The target was a thioredoxin-like fold domain-containing protein from Sphingobacterium.

Target sequence: MNNGSLYKVVVCAYVMLSLSVEAQLKPVPVQDITDSVQINGKPVVVLISTADCGYCYMQQKQLQNSPDILQLMTKFNYATLDAGTKENILFNKQRYRYKAQEHVHELAEYLGRDEKGRLSYPCWIVLNNKYDIIFRYQGLLAPSELNKILEKSVEIN

Starting minibinder sequence: VTVPVDDDAADDDPDTDARFSSSLLVDADTALSLILDKARESRGYLVPYLRSDGTLEVFLLDGDDEFQARARLSPDGDATFEEV

Co-folded model of the target and the binder:
């Protein structure tokens, strides 16, 4: 067995082991959601956060330790949204912009603001593949609570 | 150009306040002692987060990854300890 053949076997084994260890919740940019839904027809989960949010950070750490959530989230197009992002975002064929006067992005307001006009973080949004909002909650969701919500959301997509 | 001042929303989260069954105003040493004792009791782990205003938030997740407590430590030495 020459060194080139052994190297390829060792690299393949290392990559396979690394992929198993790195199975984690990995959101994609919210601007990629529209194309993904068109391809796969899956429902959408958006976690709305800000850059300076302790609860948002804690929530993400908590979910990274939940194998049931990691598995179930593969049935969704999962994205995070920074409510303070300055990027123009095309979402469901509509353009959303940052509101510099109010320091909040239009998409975060559209998805996350409640009937009293409040927006707090983290905020969980689930949309079906037709972009109907089927769940909105401002606050923390324990892994068991999120799991029940996501299971139901797959059933009614 | 005038930048809008955030009133109280960035420093306070009313929805998570309703989640707590108790809230203590203490000094930083006491808040740290309390959350460390609770972490040992629950076989939990701590998630520290430093806010941009210098407040250190320490979250406790128990052995089942459930959120149980938070310590908030001001740079001035004041702190809170809050239990779910």
């Amino acid at each position: 067995m020459n060194n080139g053949s052994l190297y390829k076997v060792v690299v393949c084994a290392y990559v396979m082991l690394s992929l198993s260890v790195e199975a984690q919740l990995k959101p994609v940019p919210v601007q990629d959601i529209t194309d993904s839904v068109q391809i796969n027809g899956k429902p959408v989960v958006v976690l709305i956060s800000t850059a300076d949010c302790g609860y948002c950070y804690m929530q993400q750490k908590q979910l990274q330790n939940s194998p049931d959530i990691l598995q179930l989230m593969t049935k969704f197009n999962y994205a995070t949204l920074d409510a303070g992002t300055k990027e123009n975002i095309l979402f469901n064929k509509q353009r959303y912009r940052y509101k510099a006067q109010e320091h909040v992005h239009e998409l975060a307001e559209y998805l996350g603001r409640d009937e009293k006009g409040r927006l707090s973080y983290p905020c969980w949004i689930v949309l079906n593949n037709k972009y109907d909002i089927i769940f909105r909650y401002q606050g923390l969701l324990a892994p068991s609570e999120l799991n029940k919500i996501l299971e139901k959301s797959v059933e009614i997509n | 150009v005038t930048v809008p001042v955030d009133d109280d929303a960035a420093d306070d989260d009313p929805d998570t306040d309703a989640r707590f069954s108790s809230s203590l105003l203490v000094d930083a040493d006491t808040a740290l002692s309390l959350i460390l004792d609770k972490a040992r009791e629950s076989r939990g782990y701590l998630v520290p987060y430093l806010r941009s205003d210098g407040t250190l938030e320490v979250f406790l997740l128990d052995g089942d990854d459930e959120f149980q407590a938070r310590a908030r430590l001001s740079p001035d030495g004041d702190a809170t300890f809050e239990e779910v």

All structures and outcomes described here were computed with a structural model and remain unverified by experiment.

The first design placed valine in place of the binder's Phe20 and isoleucine in place of Phe67, and by the model's reckoning it was a far weaker binder than the starting sequence. Both positions lay in loops. Phe67 had rested against the target's Tyr55, Met58 and Leu140, a hydrophobic patch suited to an aromatic ring, whereas Phe20 had only grazed Tyr55. The variant could not be placed reliably on the target.

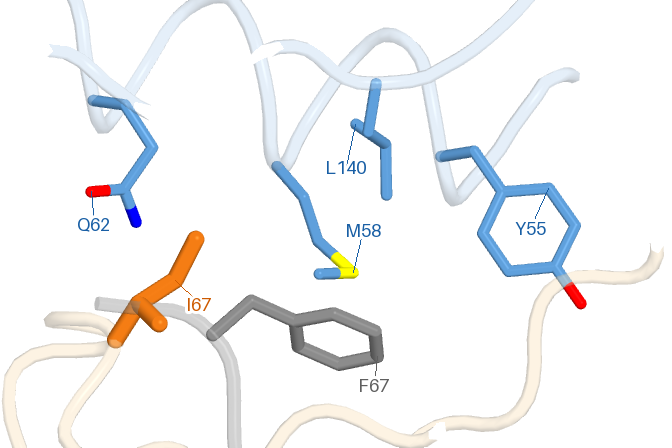
Isoleucine in place of Phe67 near target Tyr55, Met58 and Leu140, with the old side chain in gray, the new one in orange and target residues in blue. Throughout, dashed lines are the polar contacts of just the one model drawn; a bond that most other predictions lack is treated as absent in the text.

Carrying only isoleucine in place of Phe67, the binder was again predicted to bind far worse than the starting sequence, which remained the working design. This change alone left no dependable bound arrangement. Isoleucine is hydrophobic too, but its smaller, branched side chain probably could not cover the patch as the flat ring had.

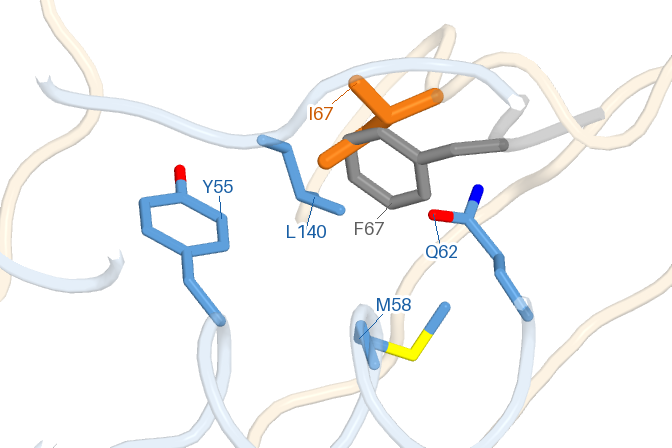
Isoleucine in place of Phe67, with target Tyr55, Met58, Gln62 and Leu140.

As a variant of the working design, the binder with serine in place of Phe20 and proline in place of Asp65 was computed to bind far more weakly. The loop backbone at Asp65 had formed a hydrogen bond with target Gln62, and no credible complex emerged after the changes. Proline restricts the backbone and lacks an amide hydrogen, so it may have disrupted this loop, although the loss of Phe20 could also have been responsible.

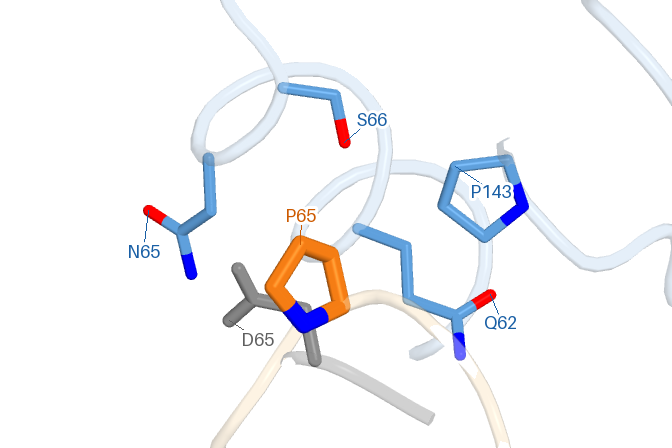
Proline in place of Asp65, with target Gln62, Asn65, Ser66 and Pro143.

With methionine installed in place of Tyr45 and tyrosine in place of Phe67, the binder was expected to be far inferior to the working design. Tyr45, on the second strand, had hydrogen-bonded to target Asn65, which methionine hardly reached. Tyr67 still lay against the hydrophobic patch, and the binder shifted, gaining hydrogen bonds from Tyr49 to the backbone of target Asp52 and from Asp65 to target Asn65. Either the lost bond at position 45 or the added hydroxyl at 67 may have outweighed these gains.

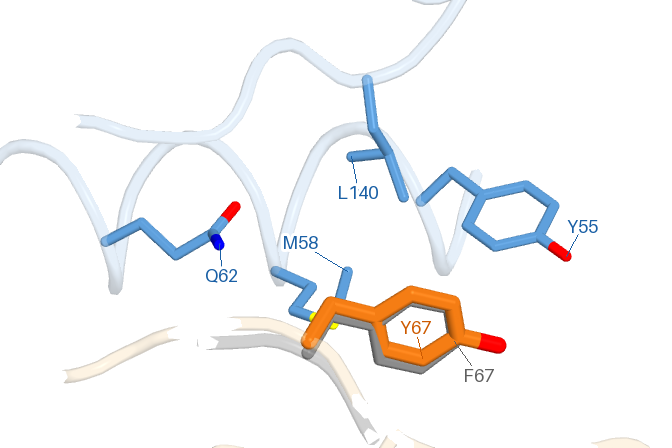
Tyrosine in place of Phe67, with target Tyr55, Met58, Gln62 and Leu140.

Valine in place of Ala18 and glutamate in place of Leu50 gave, by the model's estimate, a stronger binder than the working design. Neither original residue had touched the target consistently. In a shifted complex, loop residue Val18 met target Leu140 and binder Asp65 settled against target Gln62, while Glu50, on the second strand, made no lasting contact. Wider coverage of the hydrophobic patch by valine was a plausible cause, though it was not tested alone. Both changes were carried forward.

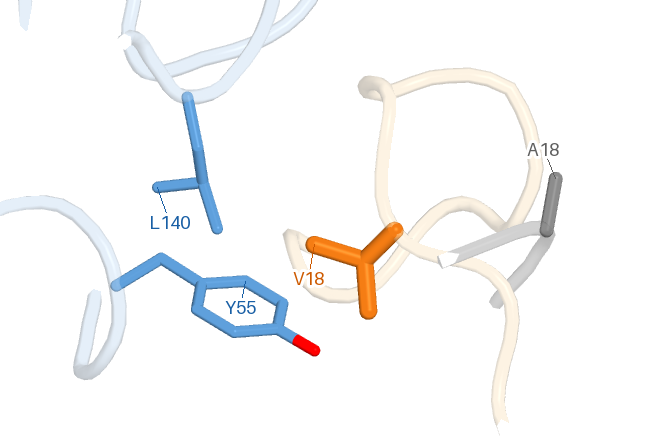
Valine in place of Ala18, with target Tyr55 and Leu140.

Carrying phenylalanine in place of Tyr49, the binder was predicted to bind better than the working design. This second-strand tyrosine had lain against target Asp52, Cys53, Gly54 and Tyr57 and hydrogen-bonded to the backbone of Ala51 and Cys53. Phenylalanine kept the packing without those bonds, and binder Asp65 lost a contact with target Pro143. The ring therefore seemed to be the useful part, and the hydroxyl's bonds may not have repaid the cost of removing it from water. The change was kept.

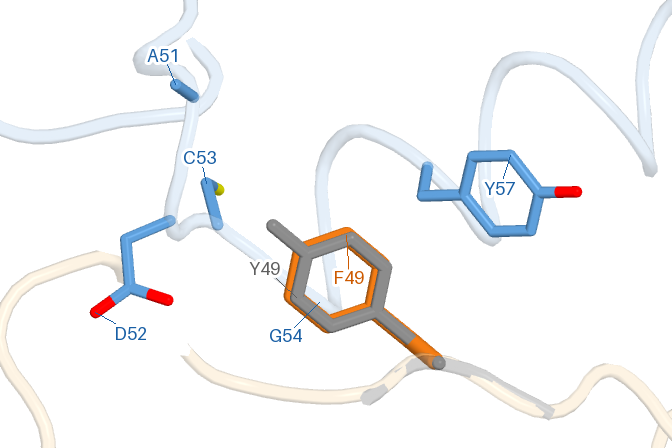
Phenylalanine in place of Tyr49, with target Ala51, Asp52, Cys53, Gly54 and Tyr57.

A variant of the working design with tyrosine in place of Glu50 and lysine in place of Phe67 was modelled as a far weaker binder. Glu50 had by this stage formed a salt bridge with target Lys8, which tyrosine could not reproduce, and lysine put a charge where Phe67 had covered the hydrophobic patch. Either change could explain why no reliable complex was found.

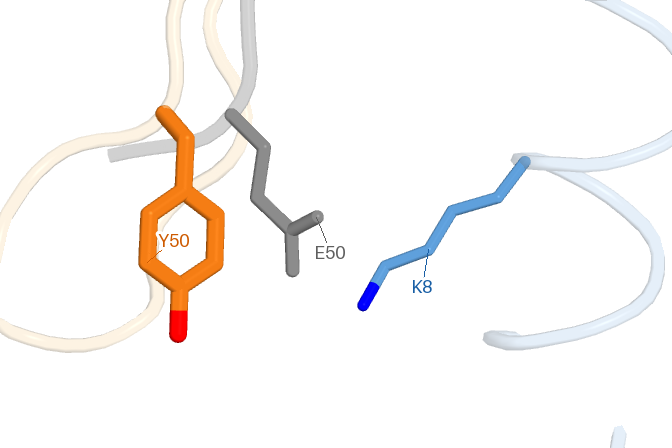
Tyrosine in place of Glu50, with target Lys8.

With arginine installed in place of Ser74, the binder was expected to be about equivalent to the working design. Neither side chain at this fourth-strand position engaged the target consistently, which probably explained why the added size and charge mattered little. The change was not retained.

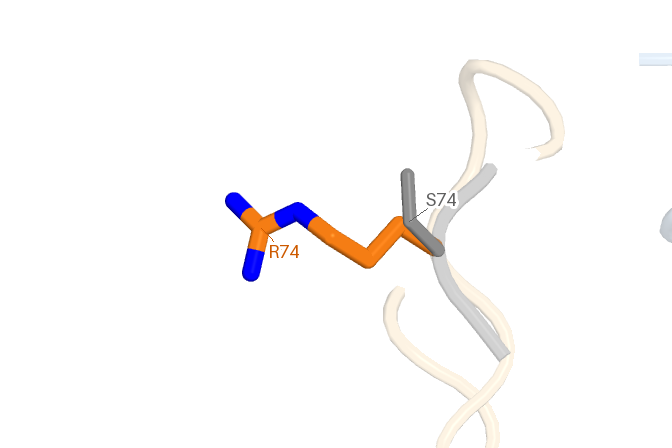
Arginine in place of Ser74, with no target residue near enough to be drawn.

By the model's reckoning, the design with histidine in place of Leu46 and leucine in place of Phe59 was a far weaker binder than the working design. Leu46, on the second strand, had contacted target Tyr14, and Phe59, on the third, had covered Gly54, Tyr55 and Met58 of a target helix. The variant's placement was uncertain. Glycine leaves room for a ring to lie close against a helix, a fit that leucine may have lost, but the more polar histidine could also have contributed.

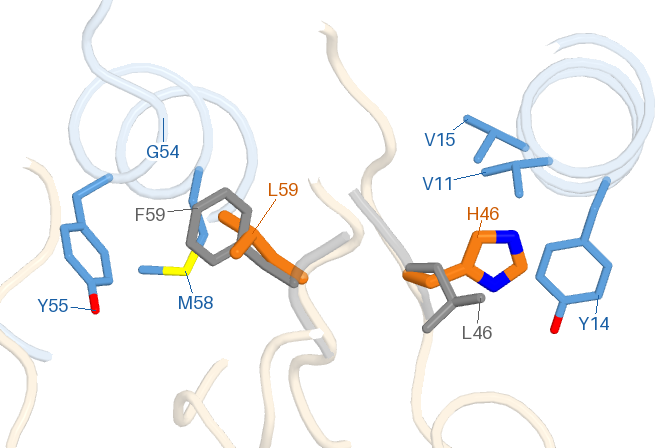
Leucine in place of Phe59 and histidine in place of Leu46, with target residues including Tyr14, Gly54, Tyr55 and Met58.

Carrying valine in place of Phe49 and glutamine in place of Glu66, the binder was predicted to bind far worse than the working design, and it had no well-defined position on the target. Loop residue Glu66 had only brushed target Gln62, Ala142 and Ser144. The likelier cause was thus valine's short reach toward target Asp52, Cys53, Gly54 and Tyr57, although the two changes were not separated.

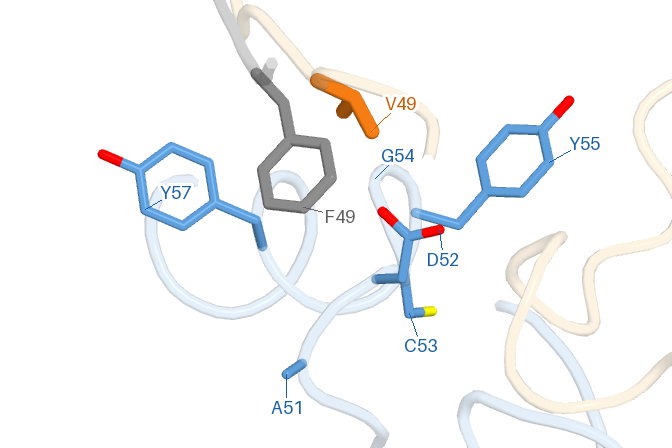
Valine in place of Phe49, with target residues including Asp52, Cys53, Gly54 and Tyr57.

The variant with aspartate in place of Glu57 and phenylalanine in place of Leu61 was computed to be a much weaker binder than the working design. On the third strand, Glu57 had scarcely reached target Gly54, while Leu61 had fitted against target Met58 and Gln62. No trustworthy complex was obtained. A ring at position 61 may have crowded the helix, though an effect of the shorter aspartate could not be excluded.

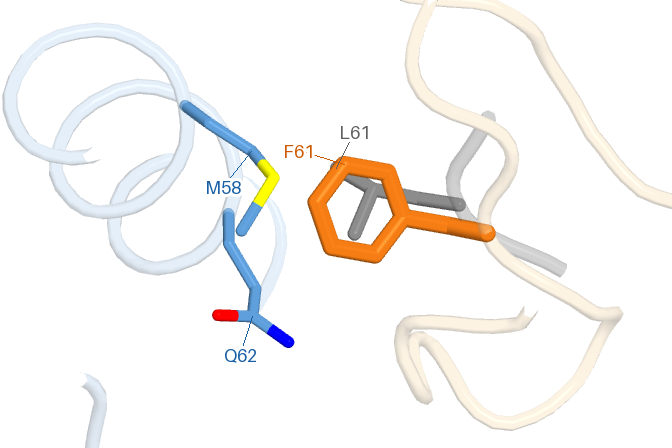
Phenylalanine in place of Leu61, with target Met58 and Gln62.

With glutamine installed in place of Phe49, the binder was expected to be far inferior to the working design. This single change removed the ring that had lain against target Asp52, Cys53, Gly54 and Tyr57, and left no convincing binding mode. Together with the tyrosine and valine results, it suggested that this surface favored a broad aromatic face over a flexible hydrogen-bonding group.

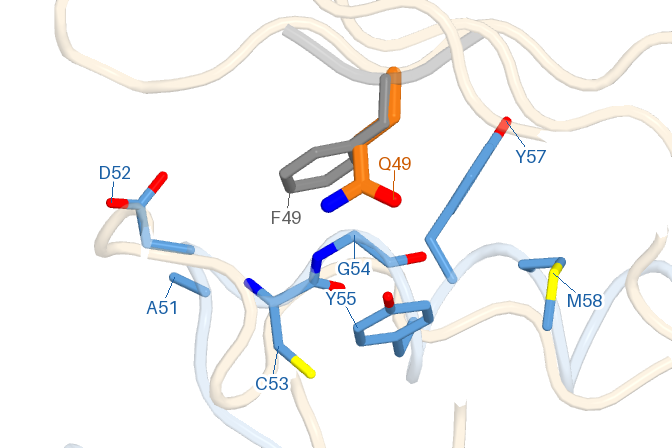
Glutamine in place of Phe49, with target residues including Asp52, Cys53, Gly54 and Tyr57.

Leucine in place of Phe59 and tryptophan in place of Leu61 gave, in the model's assessment, a far weaker binder than the working design. The original neighbors on the third strand had both touched target Met58, and the variant could not be positioned with confidence. Shrinking one and enlarging the other preserved hydrophobicity but probably spoiled the fit to the helix. Their separate contributions remained unknown.

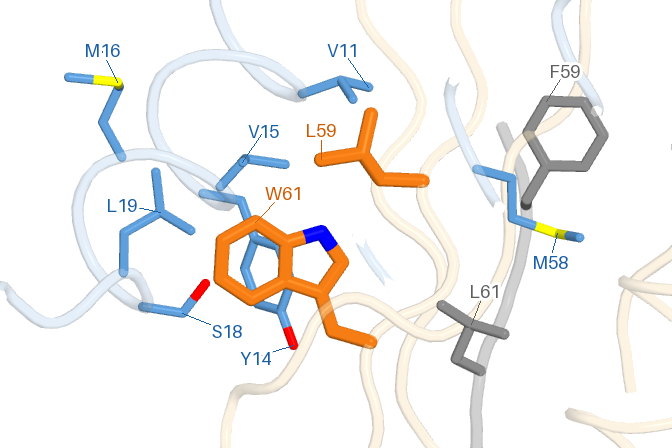
Tryptophan in place of Leu61 and leucine in place of Phe59, with target residues including Val11, Tyr14, Val15, Leu19 and Met58.

Carrying arginine in place of Phe20, the binder was predicted to bind far worse than the working design. Phe20 had made only glancing contact with target Tyr55, and arginine made none that persisted. The binder shifted, so that Val18 lost its packing against target Tyr55 and Leu140, as did Tyr45 against target Asn65. New contacts from binder Arg70 and Glu82 to Tyr55 evidently did not compensate. Phe20 may therefore have acted indirectly, by supporting the loop that carried Val18.

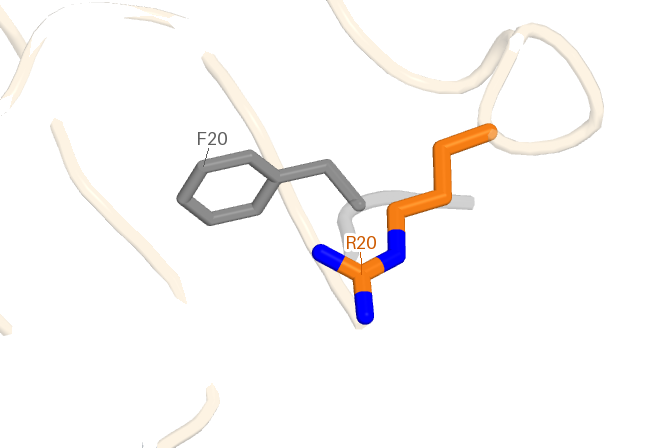
Arginine in place of Phe20, with no target residue near enough to be drawn.

As a variant of the working design, the binder with lysines in place of Phe67 and Leu73 was modelled as far weaker, and no dependable complex emerged. Leu73, on the fourth strand, had rested against target Tyr7, so both changes put a charge at a nonpolar contact. The result agreed with a need for a ring against target Tyr55, Met58 and Leu140, without isolating that effect.

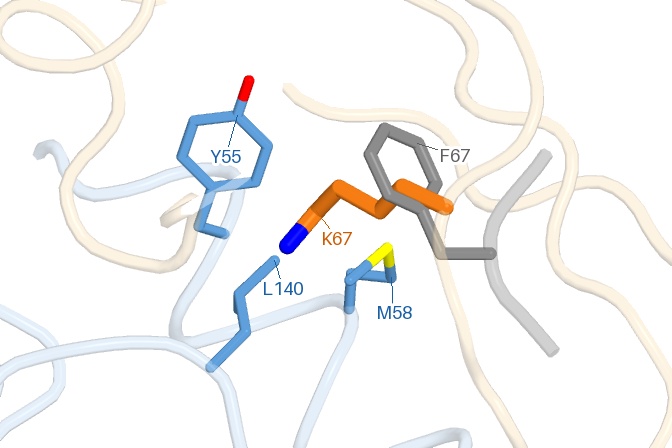
Lysine in place of Phe67, with target Tyr55, Met58 and Leu140.

With alanine installed in place of Pro14 and asparagine in place of Asp65, the binder was expected to be superior to the working design. Pro14 had skimmed target Ser120 and Tyr121, whereas alanine made no regular contact. The binder's new Asn65 kept the backbone hydrogen bond to target Gln62, and exchanged aspartate's packing for hydrogen bonds to target Ser66 and the backbone of target Gln62 and Asn65. Unlike aspartate, asparagine can donate hydrogen bonds from its side chain, which probably suited this helix end. The binder also shifted, bringing Asp15 against target Ser120 and Asp17 into a hydrogen bond with target Tyr137, perhaps because removing proline freed that loop. Neither change could be credited alone, and both were kept.

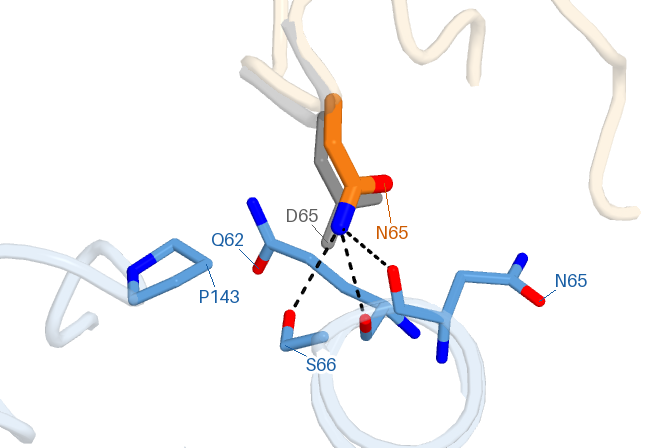
Asparagine in place of Asp65, with target Gln62, Asn65, Ser66 and Pro143.

This design was the best overall and was predicted to bind far better than the starting sequence, with a confidently modelled interface. It carried alanine in place of Pro14, valine in place of Ala18, phenylalanine in place of Tyr49, glutamate in place of Leu50 and asparagine in place of Asp65.

Final sequence: VTVPVDDDAADDDADTDVRFSSSLLVDADTALSLILDKARESRGYLVPFERSDGTLEVFLLDGDNEFQARARLSPDGDATFEEV

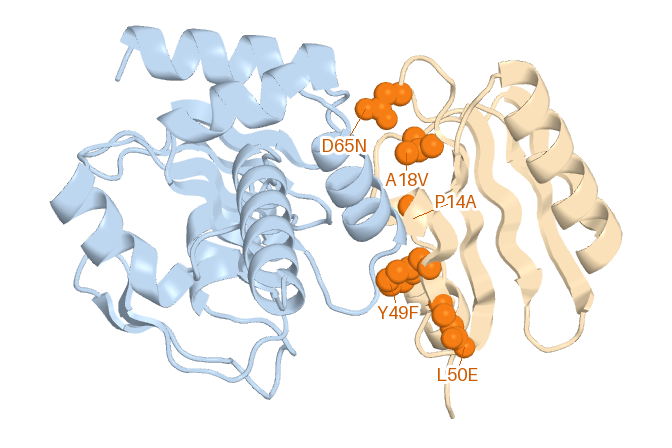
The whole final complex, with the target in pale blue, the binder in pale orange and side chains that differ from the start as orange spheres.

Taken together, the predictions favored a closely fitted hydrophobic face on the binder. Phe49 lay against target Asp52 to Gly54 and Tyr57, Phe59 against Gly54, Tyr55 and Met58, and Phe67 against Tyr55, Met58 and Leu140. Single changes supported the need for rings at 49 and 67, while the evidence at 59 came only from paired changes. The binder's aliphatic Val18, Val47 and Leu61 completed this face, with apparent support from Phe20.

Around that face, the predictions favored polar partners: binder Tyr45 for target Asn65, an asparagine at binder position 65 for target Gln62, Asn65 and Ser66, and binder Arg51 and Ser52 for target Asp52. Binder Asp13 and Arg70 also hydrogen-bonded to target Tyr55, and Asp17 to target Tyr137. The predictions argued against nonaromatic residues at binder positions 49 and 67 and against arginine at 20. Less certainly, they also disfavored a smaller residue at 59, a bulky ring at 61, methionine at 45 and proline at 65.